The target is a bacterial toxin, or possibly one domain of it, with the sequence: MPRFHLTRAAADDLTAIFLEGIEQFGLPQADAYHEGLSAIFAFLADYPHAARLREEISPPVRVHPYKAHLVIYDVGNEGEVIILRVRHGREDWTSSNYDG

The starting binder is a nanobody (VHH) of 125 residues: EVQLVESGGGLVQPGGSLRLSCAASGFTFTYSTDSWVRQAPGKGLEWIGRINSDGDTYYNPSLKSLVTISRDNSKNTLYLQMNSLRAEDTATYYCARPDFEEVGEYLYLDGKIYWGQGTTVTVSS

In silico complex, binder last:
């Protein structure tokens, strides 16, 4: 059984990050960044409460940083980690989560 | 086993058009995020565009209006329509996707990117 789940929105975010990364930094760095994000997801699956629940956000979510991005996730009732979005730290992602 | 195979490349005159195809095999395809990337001889990779799981498309601003990405899920094929081709569009064109596995309403990732072998487009007067 997979230890973490990606929403389709999170998968779209990862693809955008990869494509922008290959143009800005080149393929080796984009690959390493993509693998680093995957490792963060695996880490969160092992430690679902590594980030506090941000109840001030609606709906409440957990936020874990990775370099220039924030991994926005939730923990399901059986302890499964659900990666909701991966957004650039300079974006106003709290408004997007409310809409979505 | 996932495979991506590009086709449709070849020699075209400036101002011409080409449609490239990327046939995917080795998985059951319901939703995906897929992309086109190119590499001119001696240059770095340049992203062309992507089509998201919901069907929305996003293009490199330097190439918008010259390219259109579409996907036919029944044929498991991604397309790149290129118009008004210029000599600078000479490149090897690749399709790429992250290794997403679909289970129920969610996706899973094992950290790899699948690439095709590429198809070469030469724009020459």
């Amino acid at each position: 059984m997979p230890r973490f789940h990606l929403t389709r929105a999170a998968a779209d975010d990862l693809t955008a990050i990869f494509l922008e990364g290959i143009e800005q930094f080149g393929l080796p760095q984009a690959d390493a960044y993509h693998e680093g994000l995957s490792a963060i997801f695996a880490f969160l699956a092992d430690y679902p409460h590594a980030a506090r629940l941000r109840e001030e956000i609606s709906p409440p979510v957990r936020v874990h940083p990775y370099k220039a991005h924030l991994v926005i996730y939730d923990v399901g009732n059986e302890g499964e980690v659900i990666i909701l979005r991966v957004r650039h730290g300079r974006e106003d992602w709290t408004s997007s989560n409310y809409d979505g | 086993e996932v495979q991506l195979v590009e086709s449709g490349g070849g020699l075209v005159q400036p101002g011409g058009s080409l449609r490239l195809s990327c046939a995917a095999s080795g998985f059951t395809f319901t939703y995906s995020t897929d992309s086109w990337v190119r590499q001119a001889p001696g240059k770095g990779l340049e992203w062309i565009g992507r089509i998201n799981s919901d069907g929305d498309t996003y293009y490199n601003p330097s190439l918008k209006s010259l390219v259109t990405i579409s996907r036919d899920n029944s044929k498991n094929t991604l397309y790149l329509q290129m118009n008004s081709l210029r000599a600078e569009d000479t490149a090897t064109y690749y399709c790429a996707r992250p290794d997403f596995e679909e289970v129920g309403e969610y996706l899973y990732l094992d950290g790899k990117i699948y690439w095709g072998q590429g198809t070469t487009v030469t724009v020459s007067s």

The site is mainly helical. The binder's CDR1 and CDR2 loops meet target R8, D12, T15, A16 and L19, while its framework covers target F18, L19, I22, E23 and L27. CDR3 follows the target's N-terminal segment around L6 and reaches target H34 and F41. Residues are numbered sequentially along each chain, not by an antibody scheme.

All structures and binding outcomes here are computed, and none is measured in the laboratory. Each mutant is made from, and compared with, the best design up to that point, called the parent sequence.

Under the L107T change in CDR3, interaction with the target is predicted to be strongly disfavoured. Binder L107 lies against target R8 and shares a backbone hydrogen bond with target L6. The mutant cannot be placed reliably on the target, so its contacts are unknown. A smaller, more polar side chain may support this stretch of the loop poorly. Leucine is retained.

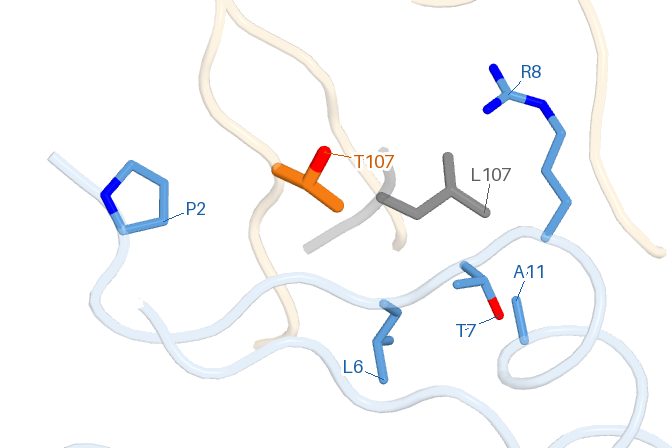
L107T laid onto the parent's pose, with the old side chain in gray, the new one in orange, and target P2, L6, T7, R8 and A11 in blue. Dashes in these pictures mark polar contacts in a single prediction; the text follows the consensus of the predictions, so the two can differ.

The P98I mutant, in CDR3, should bind the target far more tightly than the parent sequence. Proline rests on target T15 and H34, whereas isoleucine keeps only T15, so local contacts do not explain the gain. Elsewhere, binder W47 adds a backbone hydrogen bond to target E23, binder R50 reaches target T15, and binder E46 no longer sits near the like charge of target E23. Removing proline's backbone constraint may let the nanobody settle better along the helix. P98I is carried forward.

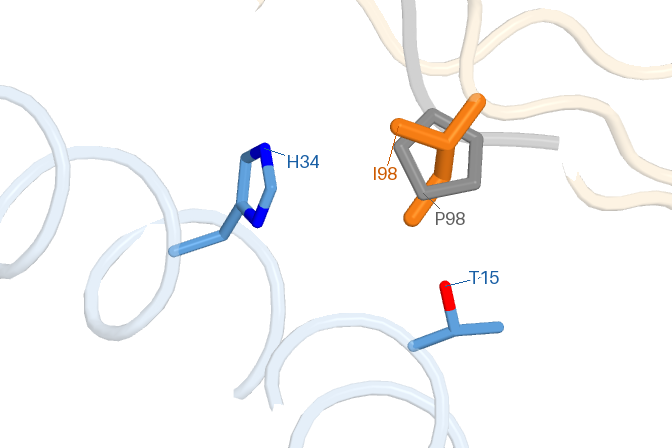
P98I with target T15 and H34.

For Y58K, in CDR2, the predicted affinity holds steady. Tyrosine only grazes target D12, and lysine makes no lasting contact. Binder R50 gains a salt bridge to target D12 as binder N52 loses its hydrogen bond to that residue, which may be an even exchange. The parent is unchanged.

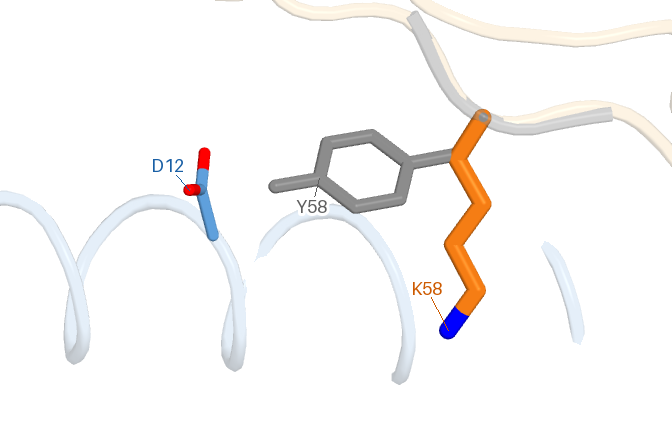
Y58K with target D12.

With L107M, the modelled interaction is disfavoured. In the parent, leucine touches target L6 and R8. Methionine keeps the packing against target L6 but loses the backbone hydrogen bond and the R8 contact, and neighbouring binder Y106 comes away from target T7 and I82. A flexible, unbranched side chain may hold this segment less firmly. The change is dropped.

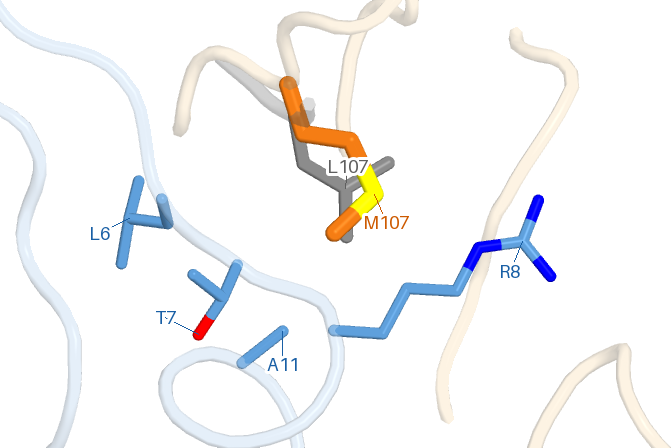
L107M beside target L6, T7, R8 and A11.

The F100Y mutant, in CDR3, is expected to bind about as well as the parent sequence. Either ring sits against target A11, and the added hydroxyl finds no partner on the target. Near target D12, the hydrogen bond from binder N52 disappears, but so does the close like charge of binder D56. Phenylalanine stays.

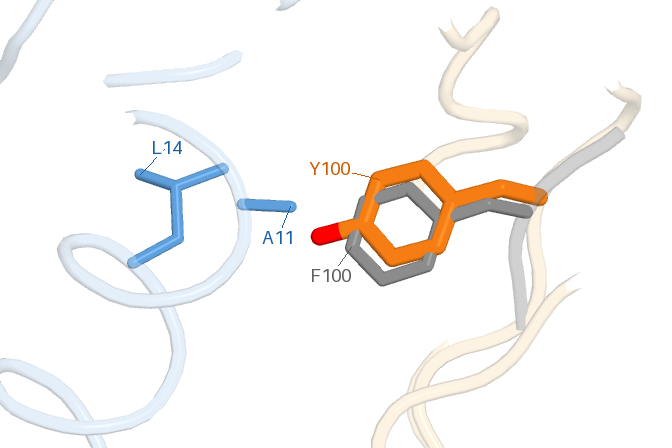
F100Y with target A11 and L14.

For E102K, in CDR3, the computed affinity is essentially unchanged. A salt bridge with target R8 gives way to two positive charges in proximity, which would ordinarily carry a cost. The contacts do not explain this tolerance, although water may screen the pair. Glutamate is kept.

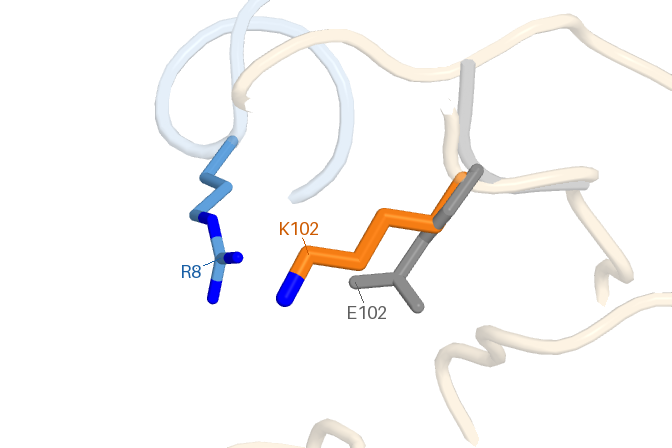
E102K with target R8.

Under the V103I change in CDR3, the interaction is predicted to be unaffected. Neither side chain makes a persistent contact with the target in this comparison, so the extra carbon appears to have little to act on. The change is not adopted.

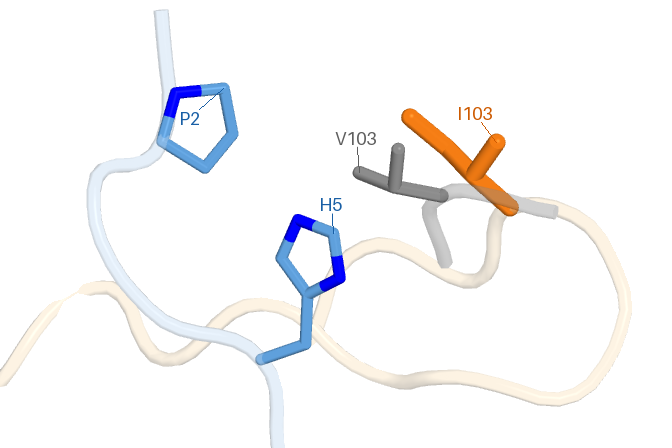
V103I with target P2 and H5.

The R50I mutant, in CDR2, is expected to bind less tightly than the parent sequence. Isoleucine touches target T15, A16 and L19 just as arginine does, and binder Y58 even gains a hydrogen bond to target D12. The contacts leave the loss unexplained, though a short, β-branched side chain may fit the helix surface less well than a long, pliable one. Arginine remains.

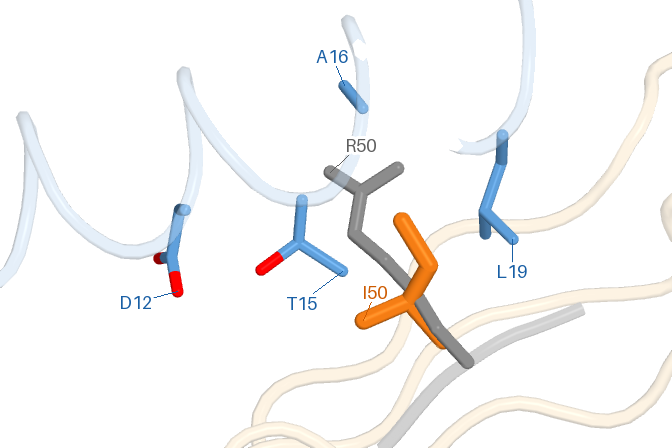
R50I beside target D12, T15, A16 and L19.

For R50K, the predicted affinity declines. Lysine preserves the charge and the contacts with target T15 and L19 but loses target A16. Binder N52 also gives up its hydrogen bond to target D12, although the like charge of binder D56 moves away. Positive charge alone seems insufficient at this position, and the mutant is set aside.

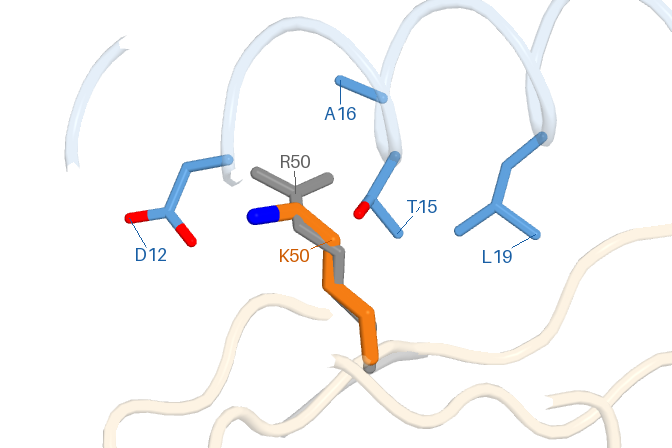
R50K with target D12, T15, A16 and L19.

With L107V, the modelled interaction is about the same. Valine loses leucine's contact with target R8 but keeps both the packing and the backbone hydrogen bond at target L6. Valine and threonine are nearly identical in shape, so their different outcomes suggest that polarity, more than size, is the problem in L107T. With no gain, the parent keeps leucine.

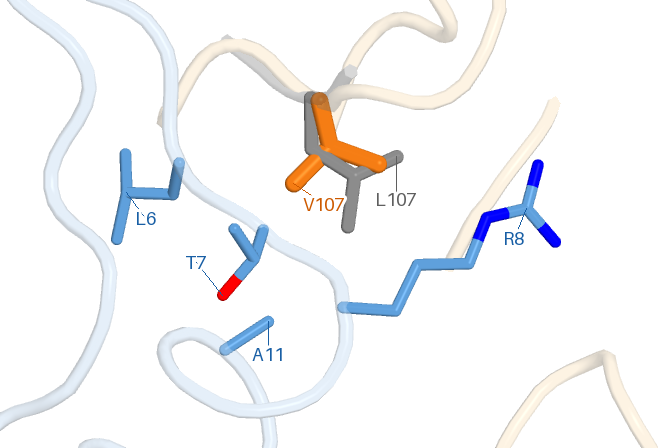
L107V with target L6, T7, R8 and A11.

The Y31Q mutant, in CDR1, is predicted to bind far less tightly than the parent sequence. The tyrosine ring lies against target R8. Glutamine hydrogen-bonds to that arginine instead, as does binder S53, while framework L45 loses contact with target I22. An aromatic face offers arginine broad packing and possibly a cation–π interaction, which hydrogen bonds competing with water may not replace. Tyrosine is retained.

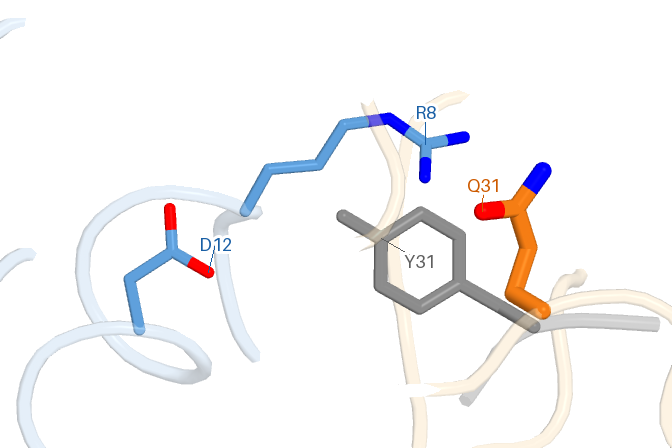
Y31Q with target R8 and D12.

For L107Q, the computed affinity falls sharply. Glutamine keeps the backbone hydrogen bond to target L6 and the contact with target R8, but no longer packs against L6. Farther away, binder W47 loses its backbone hydrogen bond to target E23, and binder E46 again approaches that like charge. As with threonine, a polar side chain seems ill suited here, even with the backbone pairing intact. The change is rejected.

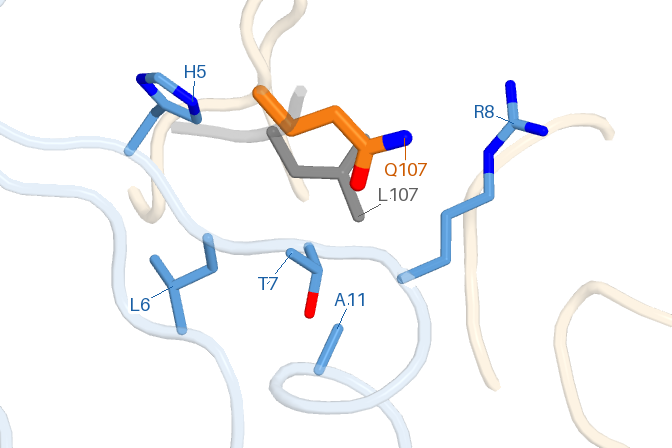
L107Q beside target H5, L6, T7, R8 and A11.

Under the E102L change, the interaction is predicted to be unaffected. The salt bridge to target R8 is replaced by a glancing contact from leucine. Together with E102K, this suggests that the bridge contributes little net benefit. The parent stands.

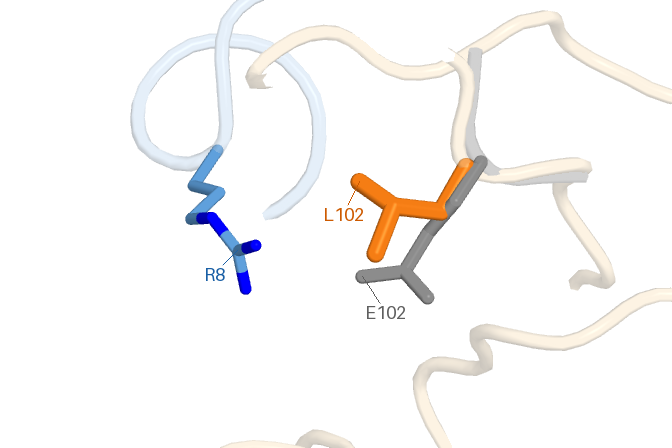
E102L with target R8.

The I98L mutant is expected to bind as well as the parent sequence. Isoleucine rests on target T15, whereas leucine only brushes target L14, T15 and H34. Their equivalence fits the idea that the earlier gain owes more to replacing proline than to a precise side-chain fit. Isoleucine stays.

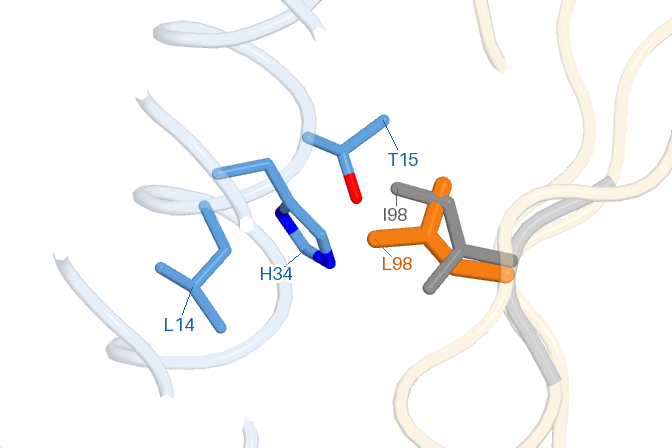
I98L with target L14, T15 and H34.

For R50M, the modelled affinity holds steady. Methionine keeps target T15 and L19 and trades target A16 for D12, while binder W47 gains a contact with target E20. The charge therefore appears dispensable. A long side chain that can lie along the helix may matter more, although lysine shows that length is no guarantee. Arginine is kept.

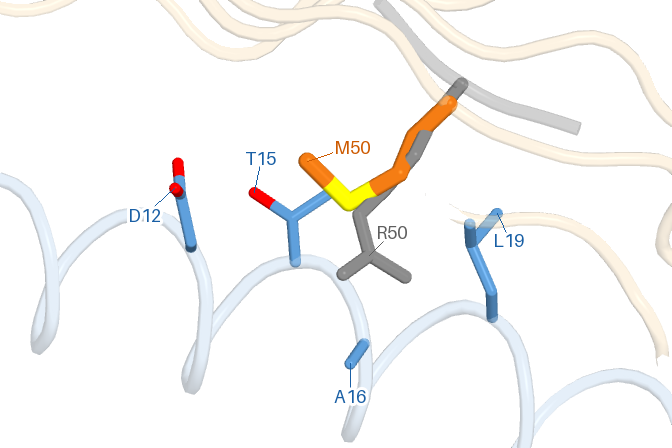
R50M beside target D12, T15, A16 and L19.

With L109W, in CDR3, interaction with the target is predicted to be favoured. In the parent, leucine makes only faint contact with target L6, L14, H34 and S38. Tryptophan settles against target L14, H34, S38 and F41, suggesting that the indole fills a largely hydrophobic recess that leucine occupies loosely. Binder F100 also gains contact with target L6, and binder E101 forms a salt bridge with target R3. L109W joins P98I in the parent sequence.

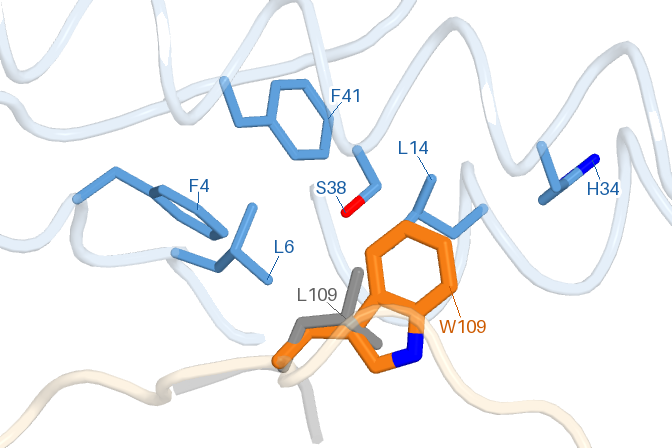
L109W among target F4, L6, L14, H34, S38 and F41.

The E102Q mutant is expected to bind as well as this new parent. Glutamine is similar in size to glutamate but uncharged, and the salt bridge to target R8 dwindles to a slight touch. The bridge again appears unnecessary, and the change is not taken up.

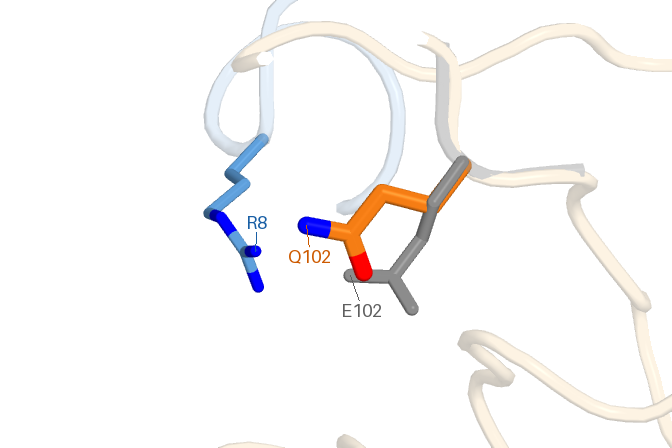
E102Q with target R8.

For L107Y, the predicted affinity declines. Tyrosine keeps leucine's backbone hydrogen bond to target L6 and its contact with target R8, and adds packing against target L6 and T7 and a hydrogen bond to R8. However, binder W47 loses a hydrogen bond to target E20, and binder E102 loses its apparently dispensable salt bridge. The richer local contacts do not explain the decline; the bulky ring may shift the binder's seating. Leucine is retained.

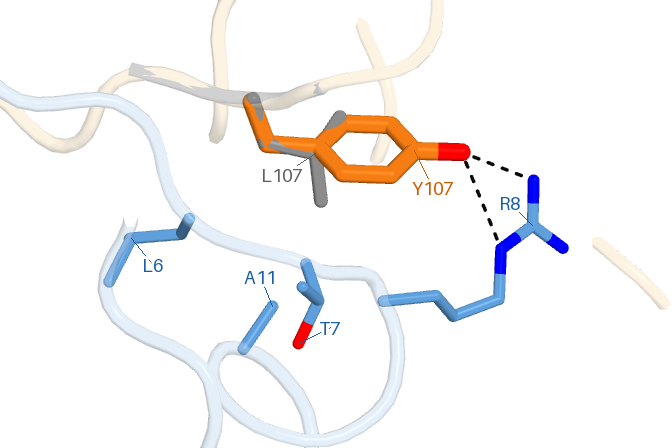
L107Y with target L6, T7, R8 and A11.

The best design overall is P98I+L109W, which has a confidently modelled interface and is predicted to bind far better than the starting nanobody. Its sequence is: EVQLVESGGGLVQPGGSLRLSCAASGFTFTYSTDSWVRQAPGKGLEWIGRINSDGDTYYNPSLKSLVTISRDNSKNTLYLQMNSLRAEDTATYYCARIDFEEVGEYLYWDGKIYWGQGTTVTVSS

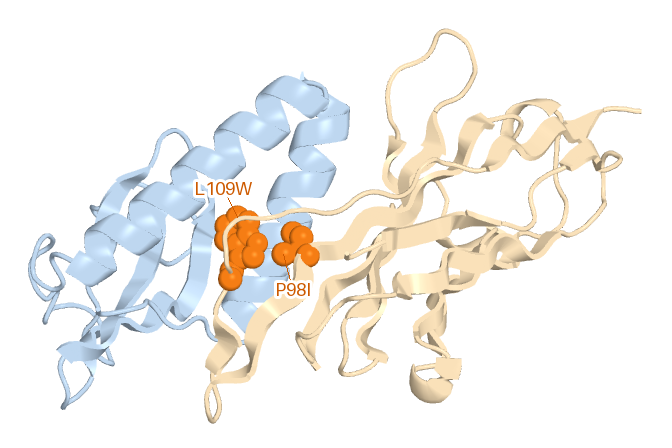
The whole P98I+L109W complex, with the target in pale blue, the binder in pale orange and the changed side chains as orange spheres.

Against this target, the predictions favour a binder that lies along the helical face and anchors CDR3 with hydrophobic side chains. Binder position 98 does best with isoleucine or leucine near target T15, and position 109 with a large aromatic against target L14, H34, S38 and F41. Position 107 favours a branched aliphatic residue, leucine or valine, with its backbone paired to target L6. Position 31 favours the tyrosine ring against target R8, and position 50 accepts arginine or methionine across target T15 and L19. Framework W47 and W115 cover target F18, L19, I22, E23 and L27 in the model, although neither is varied here.

The predictions argue against proline at binder position 98, glutamine at 31, and isoleucine or lysine at 50. At 107, polar threonine and glutamine are the most damaging, and methionine and tyrosine also carry a cost. The changes tried at binder positions 58, 100, 102 and 103 make little difference. Overall, well-fitting nonpolar and aromatic side chains appear to count for more here than additional side-chain hydrogen bonds or salt bridges.